Side-chain replacements in an antibody Fv against ribosomal protein bL21

Target, large ribosomal subunit protein bL21: MFAIIQTGGKQYRVSEGDVIRVESLQGEAGDKVELKALFVGGEQTVFGEDAGKYTVQAEVVEHGRGKKIYIRKYKSGVQYRRRTGHRQNFTAIKILGIQG

Starting Fv: VH: EVQLQQSGPELVQPGASVKISCKTSGYDISIYWIHWVKQSHGKSLEWIGGINMKDGYTSYKQSFKDKATLTVDKSSSTAYMELNSLTSEDSAVYYCATHRFAYWGQGTLVTVSA VL: DILLTQSPAILSVSPGERVSFSCRASQSVLSNLHWFQQRINGSPRLLIEYATELASGIPSRFSGSGSGTDFTLTINSVESEDIADYYCQQVLWTPKTFGSGTKLEIK

In silico complex, binder last:
């Protein structure tokens, strides 16, 4: 069984036991959250519009930032390094269950 | 239509226990979650916890973990909440509600008197 | 636990006026906020779910807005039957929590 959840303007396909990185949530590690399921499906059944009857229980695992990606720029006759990092703040959550 | 029918009012002594029932009817799609909510007189609503009617999985507010016990009888479509070691602080109206809080029981008044 | 602060505690308005109820969360609940009406001696009644979605059977004079930490319930033309207490509830974080309530009075 899996669900599609939406948080931080993005959708995620999740199953019990998954650890996923979502747009940052406030809260401490160990805090429990419940997310609305947009879709619930599985190899056995697809619930479609009945997905609103389900909730996805999750636990905050950690907060973090992604690795920086360094971008170098060069000019004719001059070499310089410009540190341009792209980091995405995230919250890792563990999916505890999909309950309908 | 979905209906939640709660057991009647209780007048009990300090230190006793009480068990409130919430019988569900009308909505098949397996009302999967029943939540319990406390409302002290003149005060706001406080979530106690919830129980999954299908498998009995429970979630509690930490302050109620040692006060309330949620159970389910699937054969009668009835959820129960037992409150133990009652004190005057437990005097309140107690509601049951469906998983998205769309339907509520009528409330059960519990009065703990000295 | 997420604190929901409702203001003001009491609203007193005349029939037909537009009224707004405020709910502020101590941290983001995204759009996971519900609004309830409770008439005297009644059970809570769901008005708005997920910040903006009108619940089944609720008159269109009720609407909800906001996300994150600041939320508003609006009645665009108050009727006498709207005399009640109004509560917000967040359902993102466990434990679920309710606001302190706002009492609506009709002059």

Binder residues are marked HC (heavy chain) or LC (light chain), numbered sequentially along each; unmarked residues are the target's. Initially, the LC lay against the stretch from Leu25 to Lys36, while the HC met Gly52, Lys53 and the terminal Gln99 and Gly100. All structures and effects were computed from predicted complexes, not measured. Each design was compared with the best so far, called the working design.

1. With HC Arg100→Gln, the complex was predicted to form more readily. This CDR-H3 residue moved its packing and hydrogen bond from the Gly52 backbone to Lys53, while HC His99 gained contacts with Glu34 and Gly100. Removing a positive charge beside a lysine probably helped. This became the working design.

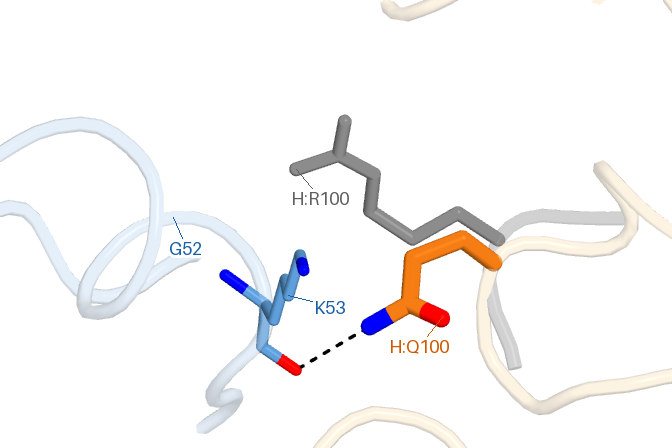
HC Arg100→Gln near Gly52 and Lys53, with the old side chain gray, the new orange and target residues blue. Only one of the repeated predictions is pictured each time, with dashes for its possible hydrogen bonds; only those that persist from model to model count as bonds in the text.

2. For HC His99→Pro with LC Leu92→Arg, the prediction was a large loss of affinity. No reliable pose emerged. Both CDR3 residues had hydrogen-bonded to Glu34, and the histidine also to Thr55. Proline cannot donate such bonds, but either replacement could have been responsible.

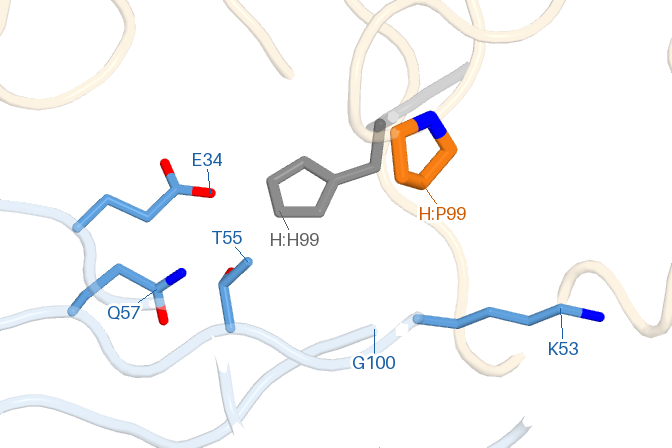
HC His99→Pro, overlaid on the earlier pose, with Glu34, Lys53, Thr55, Gln57 and Gly100.

3. With HC Asp28→Asn and HC Tyr32→Asn, the binder likely ranked alongside the working design. In CDR-H1, the first gave up a salt bridge to Lys53, and the second traded packing on Gly100 for a backbone hydrogen bond. The changes may have offset each other; neither was kept.

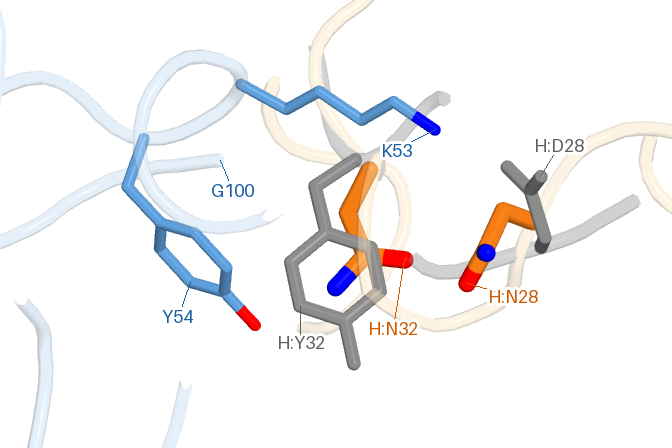
HC Asp28→Asn and HC Tyr32→Asn near Lys53, Tyr54 and Gly100.

4. The computed verdict on HC Gln100→Pro was strongly detrimental. Glutamine had packed on Lys53 and bonded to its backbone, whereas the variant could not be placed reliably. Proline may have distorted the short CDR-H3.

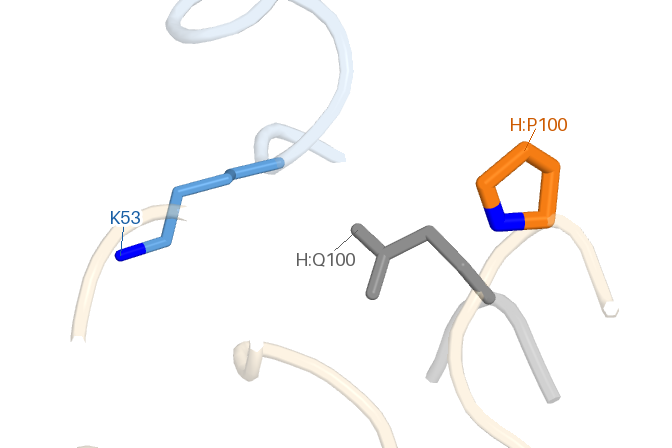
HC Gln100→Pro near Lys53.

5. When LC Asn32→His and LC Leu92→Met were introduced, predicted binding improved. In CDR-L1, where asparagine had only grazed Glu34, histidine packed on Leu35 and bonded to the Lys36 backbone. Methionine preserved the backbone bond to Glu34 and reached Leu25, Val33 and Leu35, a hydrophobic patch suited to its flexible chain. Both were carried forward, their contributions unseparated.

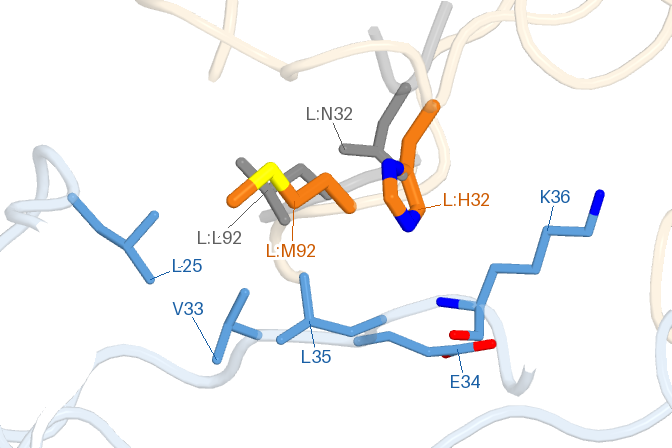
LC Asn32→His and LC Leu92→Met with Leu25, Val33, Glu34, Leu35 and Lys36.

6. With LC Leu30→Phe and LC Thr94→Ser, the complex was expected to form far less readily. The CDR-L1 leucine had packed on Leu25, and the CDR-L3 threonine had shared a backbone bond with Lys32. No dependable pose remained to show which replacement mattered.

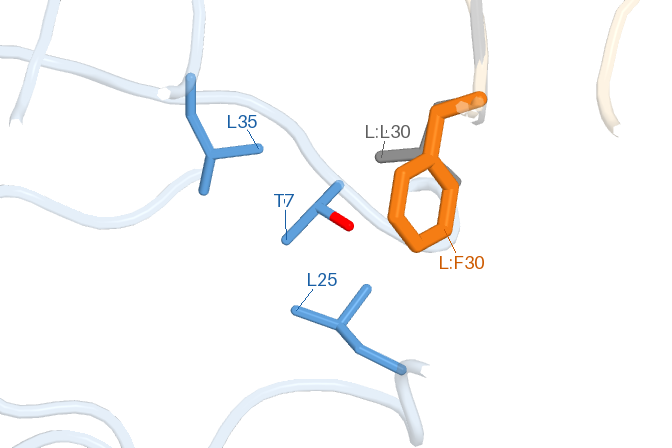
LC Leu30→Phe, overlaid on the earlier pose, with Thr7, Leu25 and Leu35.

7. HC Ile31→Tyr with LC Gln27→Arg brought essentially no change in predicted affinity. Unlike isoleucine, tyrosine formed a backbone bond with Gly100, but HC Tyr32 lost its packing there. Arginine retained contact with Gln26 and added a salt bridge to Asp31, without net benefit. Neither was kept.

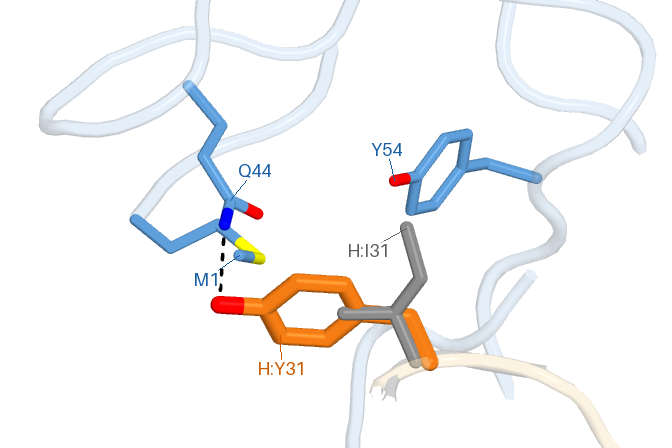
HC Ile31→Tyr near Met1, Gln44 and Tyr54.

8. With LC Leu30→Phe alone, the binder likely ranked far below the working design. Again the pose was unresolved, so this replacement sufficed to account for design 6. The rigid ring perhaps fitted poorly where leucine had met Leu25.

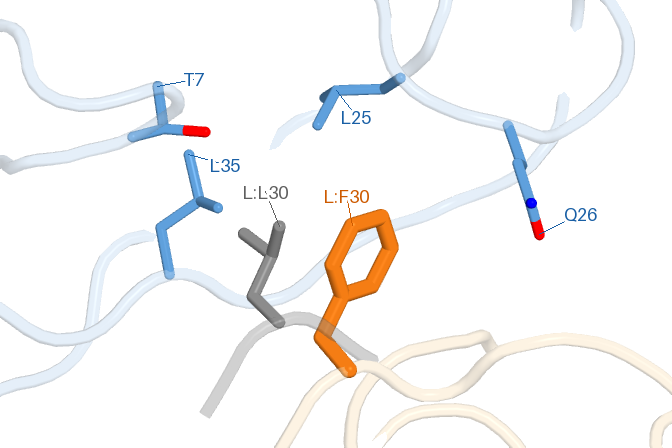
LC Leu30→Phe near Thr7, Leu25, Gln26 and Leu35.

9. HC Asn52→Lys was computed to be inconsequential. The longer CDR-H2 side chain packed on Gln99, which asparagine had only brushed, but this apparently added little. Asparagine stayed.

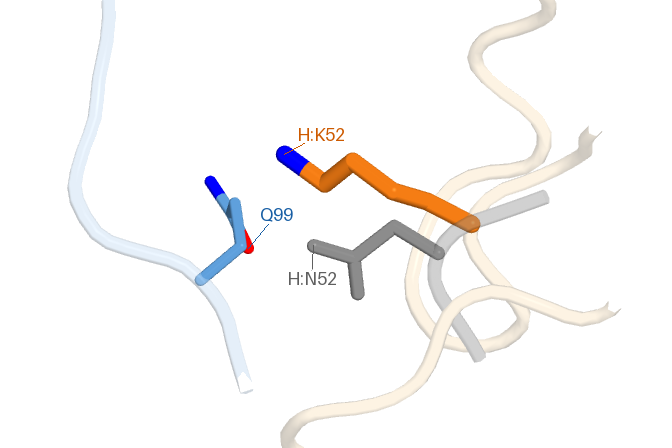
HC Asn52→Lys near Gln99.

10. When LC Leu30→Val was introduced, predicted binding weakened. Valine, one carbon shorter, made no lasting contact with the target. Hydrophobicity apparently did not suffice without leucine's reach and shape.

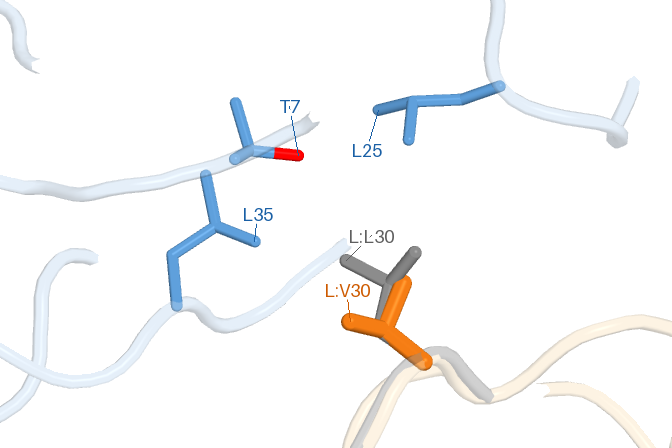
LC Leu30→Val near Thr7, Leu25 and Leu35.

11. With LC His32→Tyr, the complex was predicted to form about as readily. Tyrosine reproduced the Leu35 packing and Lys36 backbone bond and added packing on Lys36, while LC Leu30 lost contact with Leu25. Either polar ring seemed suitable, and histidine was retained.

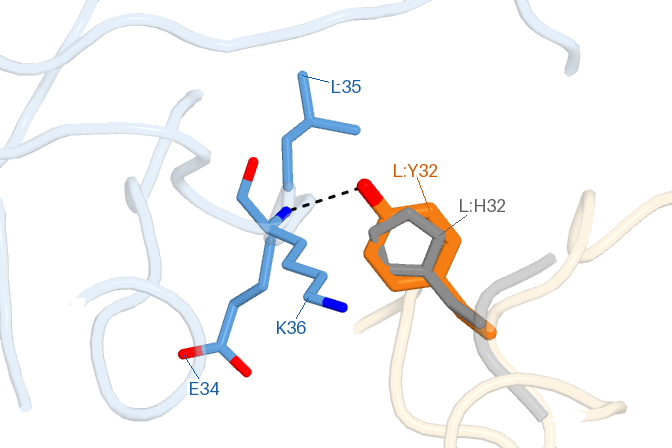
LC His32→Tyr with Glu34, Leu35 and Lys36.

12. For HC Ile31→Arg, the prediction was a gain of affinity. Isoleucine had lacked steady contacts, and arginine only grazed Gln44 and Gly100, so the benefit was probably indirect. HC Asn52 now packed on Gln99 and bonded to the Gly100 backbone, and HC Asp55 bonded to Gln99, although HC His99 released Glu34. This became the working design.

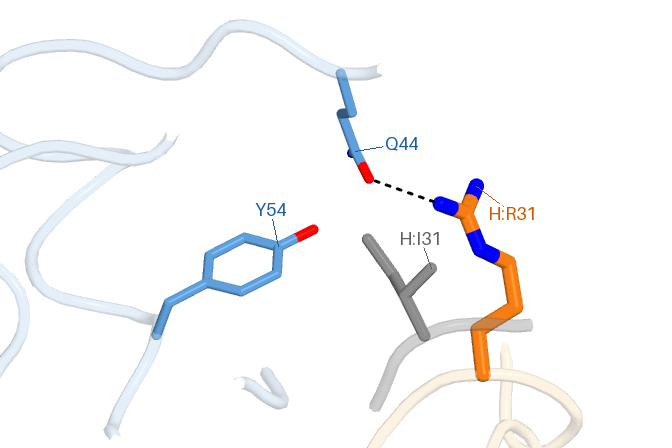
HC Ile31→Arg near Gln44 and Tyr54.

13. With HC Tyr32→Thr and LC Leu30→Asn, the binder likely ranked below the working design. Tyrosine had by now engaged both Tyr54 and Gly100; threonine scarcely reached Gly100, and HC Trp33 and HC Asn52 lost their bonds to it. The new asparagine exchanged Leu25 packing for a hydrogen bond to Thr7. Either loss of packing could have contributed.

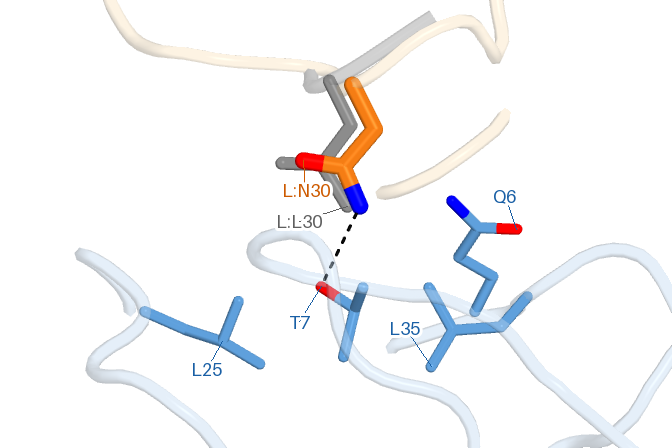
LC Leu30→Asn near Gln6, Thr7, Leu25 and Leu35.

14. The computed verdict on HC Asp55→Tyr with LC Tyr50→Glu was detrimental. Tyrosine packed on Gln99 instead of bonding to it. The CDR-L2 glutamate still packed on Lys36, and LC Glu49 gained a salt bridge there, but LC His32 lost its backbone bond, and HC Asn52 and HC Gln100 lost packing. The added charge pairing apparently could not compensate.

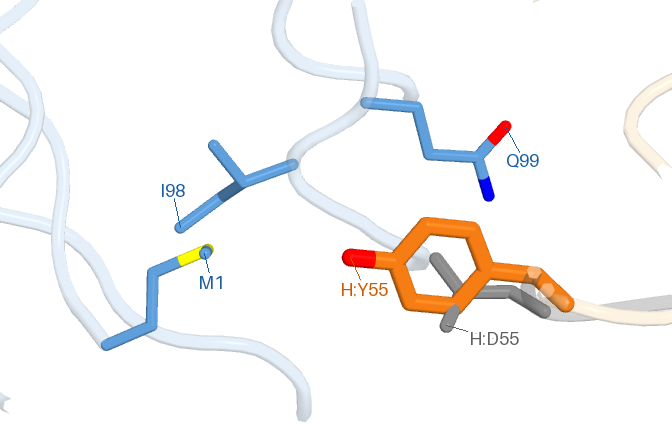
HC Asp55→Tyr near Met1, Ile98 and Gln99.

15. When HC Asp55→Asn and LC His32→Pro were introduced, predicted binding weakened greatly. Asparagine lost the Gln99 bond, merely brushing that residue and Glu16. Proline abandoned Leu35 and Lys36, and LC Leu30 left Leu25. These wider losses suggested proline as the main cause, though it was not tested alone.

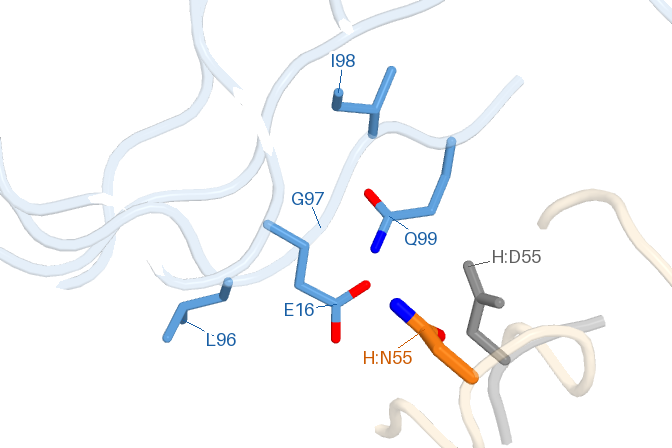
HC Asp55→Asn with Glu16, Leu96, Gly97, Ile98 and Gln99.

16. With LC Leu30→Tyr, the complex was expected to form less readily. Tyrosine kept the Leu25 packing and bonded to the Gln26 backbone, perhaps explaining why it fared better than phenylalanine. However, LC Gln27 lost Gln26, and LC His32 traded Leu35 and Lys36 for the Glu34 backbone. The ring seemingly displaced its neighbors.

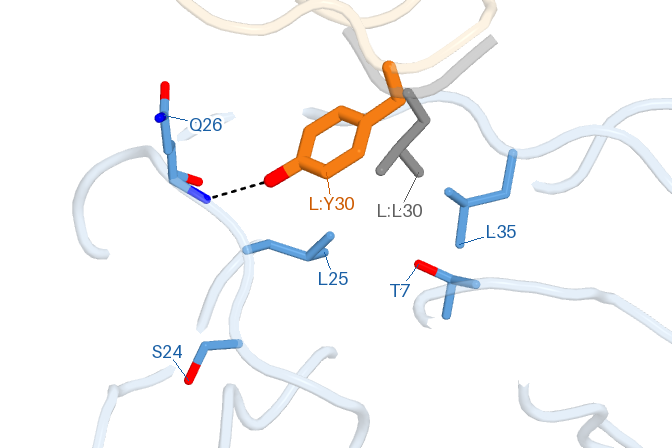
LC Leu30→Tyr with Thr7, Ser24, Leu25, Gln26 and Leu35.

17. HC Asp55→Ala left predicted affinity essentially unchanged. Alanine packed on Gln99 in place of the hydrogen bond, and HC Gln100 lost its Lys53 packing. That bond thus seemed dispensable, and unlikely by itself to explain designs 14 and 15. Aspartate stayed.

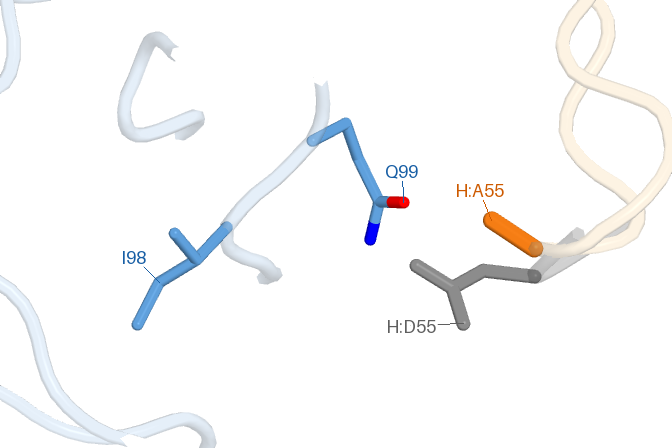
HC Asp55→Ala near Ile98 and Gln99.

18. With HC Tyr32→Asn, the binder likely ranked below the working design. Asparagine still packed on Gly100 but lost Tyr54, and HC Trp33 and HC Asn52 lost their Gly100 bonds, despite new bonds to Gln99 and Glu34. Tolerated within design 3, this replacement probably cost more now that the tyrosine supported a larger network.

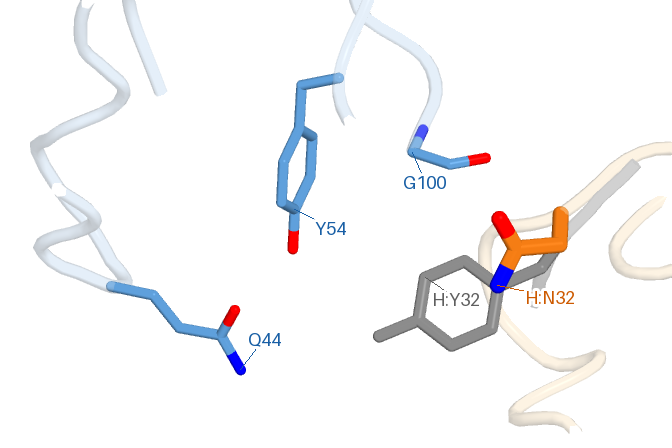
HC Tyr32→Asn near Gln44, Tyr54 and Gly100.

Design 12 was the best overall, combining HC Ile31→Arg, HC Arg100→Gln, LC Asn32→His and LC Leu92→Met. It was predicted to bind far better than the starting Fv, with a confidently modelled interface.

Final Fv: VH: EVQLQQSGPELVQPGASVKISCKTSGYDISRYWIHWVKQSHGKSLEWIGGINMKDGYTSYKQSFKDKATLTVDKSSSTAYMELNSLTSEDSAVYYCATHQFAYWGQGTLVTVSA VL: DILLTQSPAILSVSPGERVSFSCRASQSVLSHLHWFQQRINGSPRLLIEYATELASGIPSRFSGSGSGTDFTLTINSVESEDIADYYCQQVMWTPKTFGSGTKLEIK

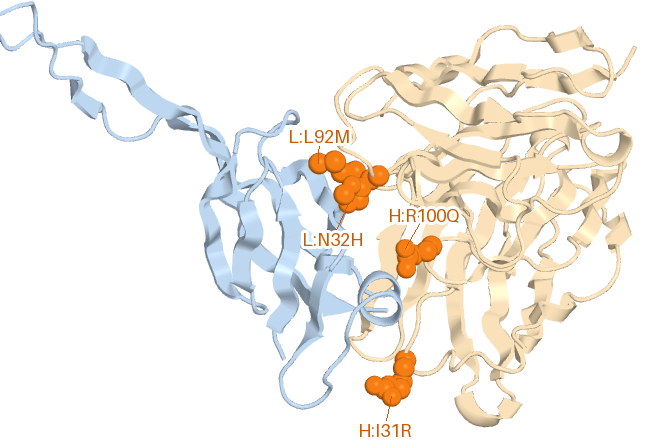
The final complex, with the target pale blue, the binder pale orange and the replaced side chains as orange spheres.

On the LC, the predictions favored hydrophobic cover around Leu25, Val33 and Leu35, supplied by LC Leu30, LC Met92 and the never-varied LC Trp93. They favored histidine or tyrosine at LC position 32, bonding to the Lys36 backbone. Backbone bonds from CDR-L3 to Lys32 and Glu34 completed this side, along with salt bridges from LC Glu53 to Lys36 and LC Lys96 to Glu34.

On the HC, they favored neutral, polar HC Gln100 beside Gly52 and Lys53, with HC His99 against Thr55. HC Arg31 was preferred, as was the ring of HC Tyr32 against Tyr54, with HC Trp33, HC Asn52 and HC Tyr57 holding the target's C-terminal end. HC position 55 tolerated alanine. The predictions argued against proline in the contacting loops, aromatic or shorter side chains at LC position 30, small ones at HC position 32, and new contacts gained at the expense of neighboring ones.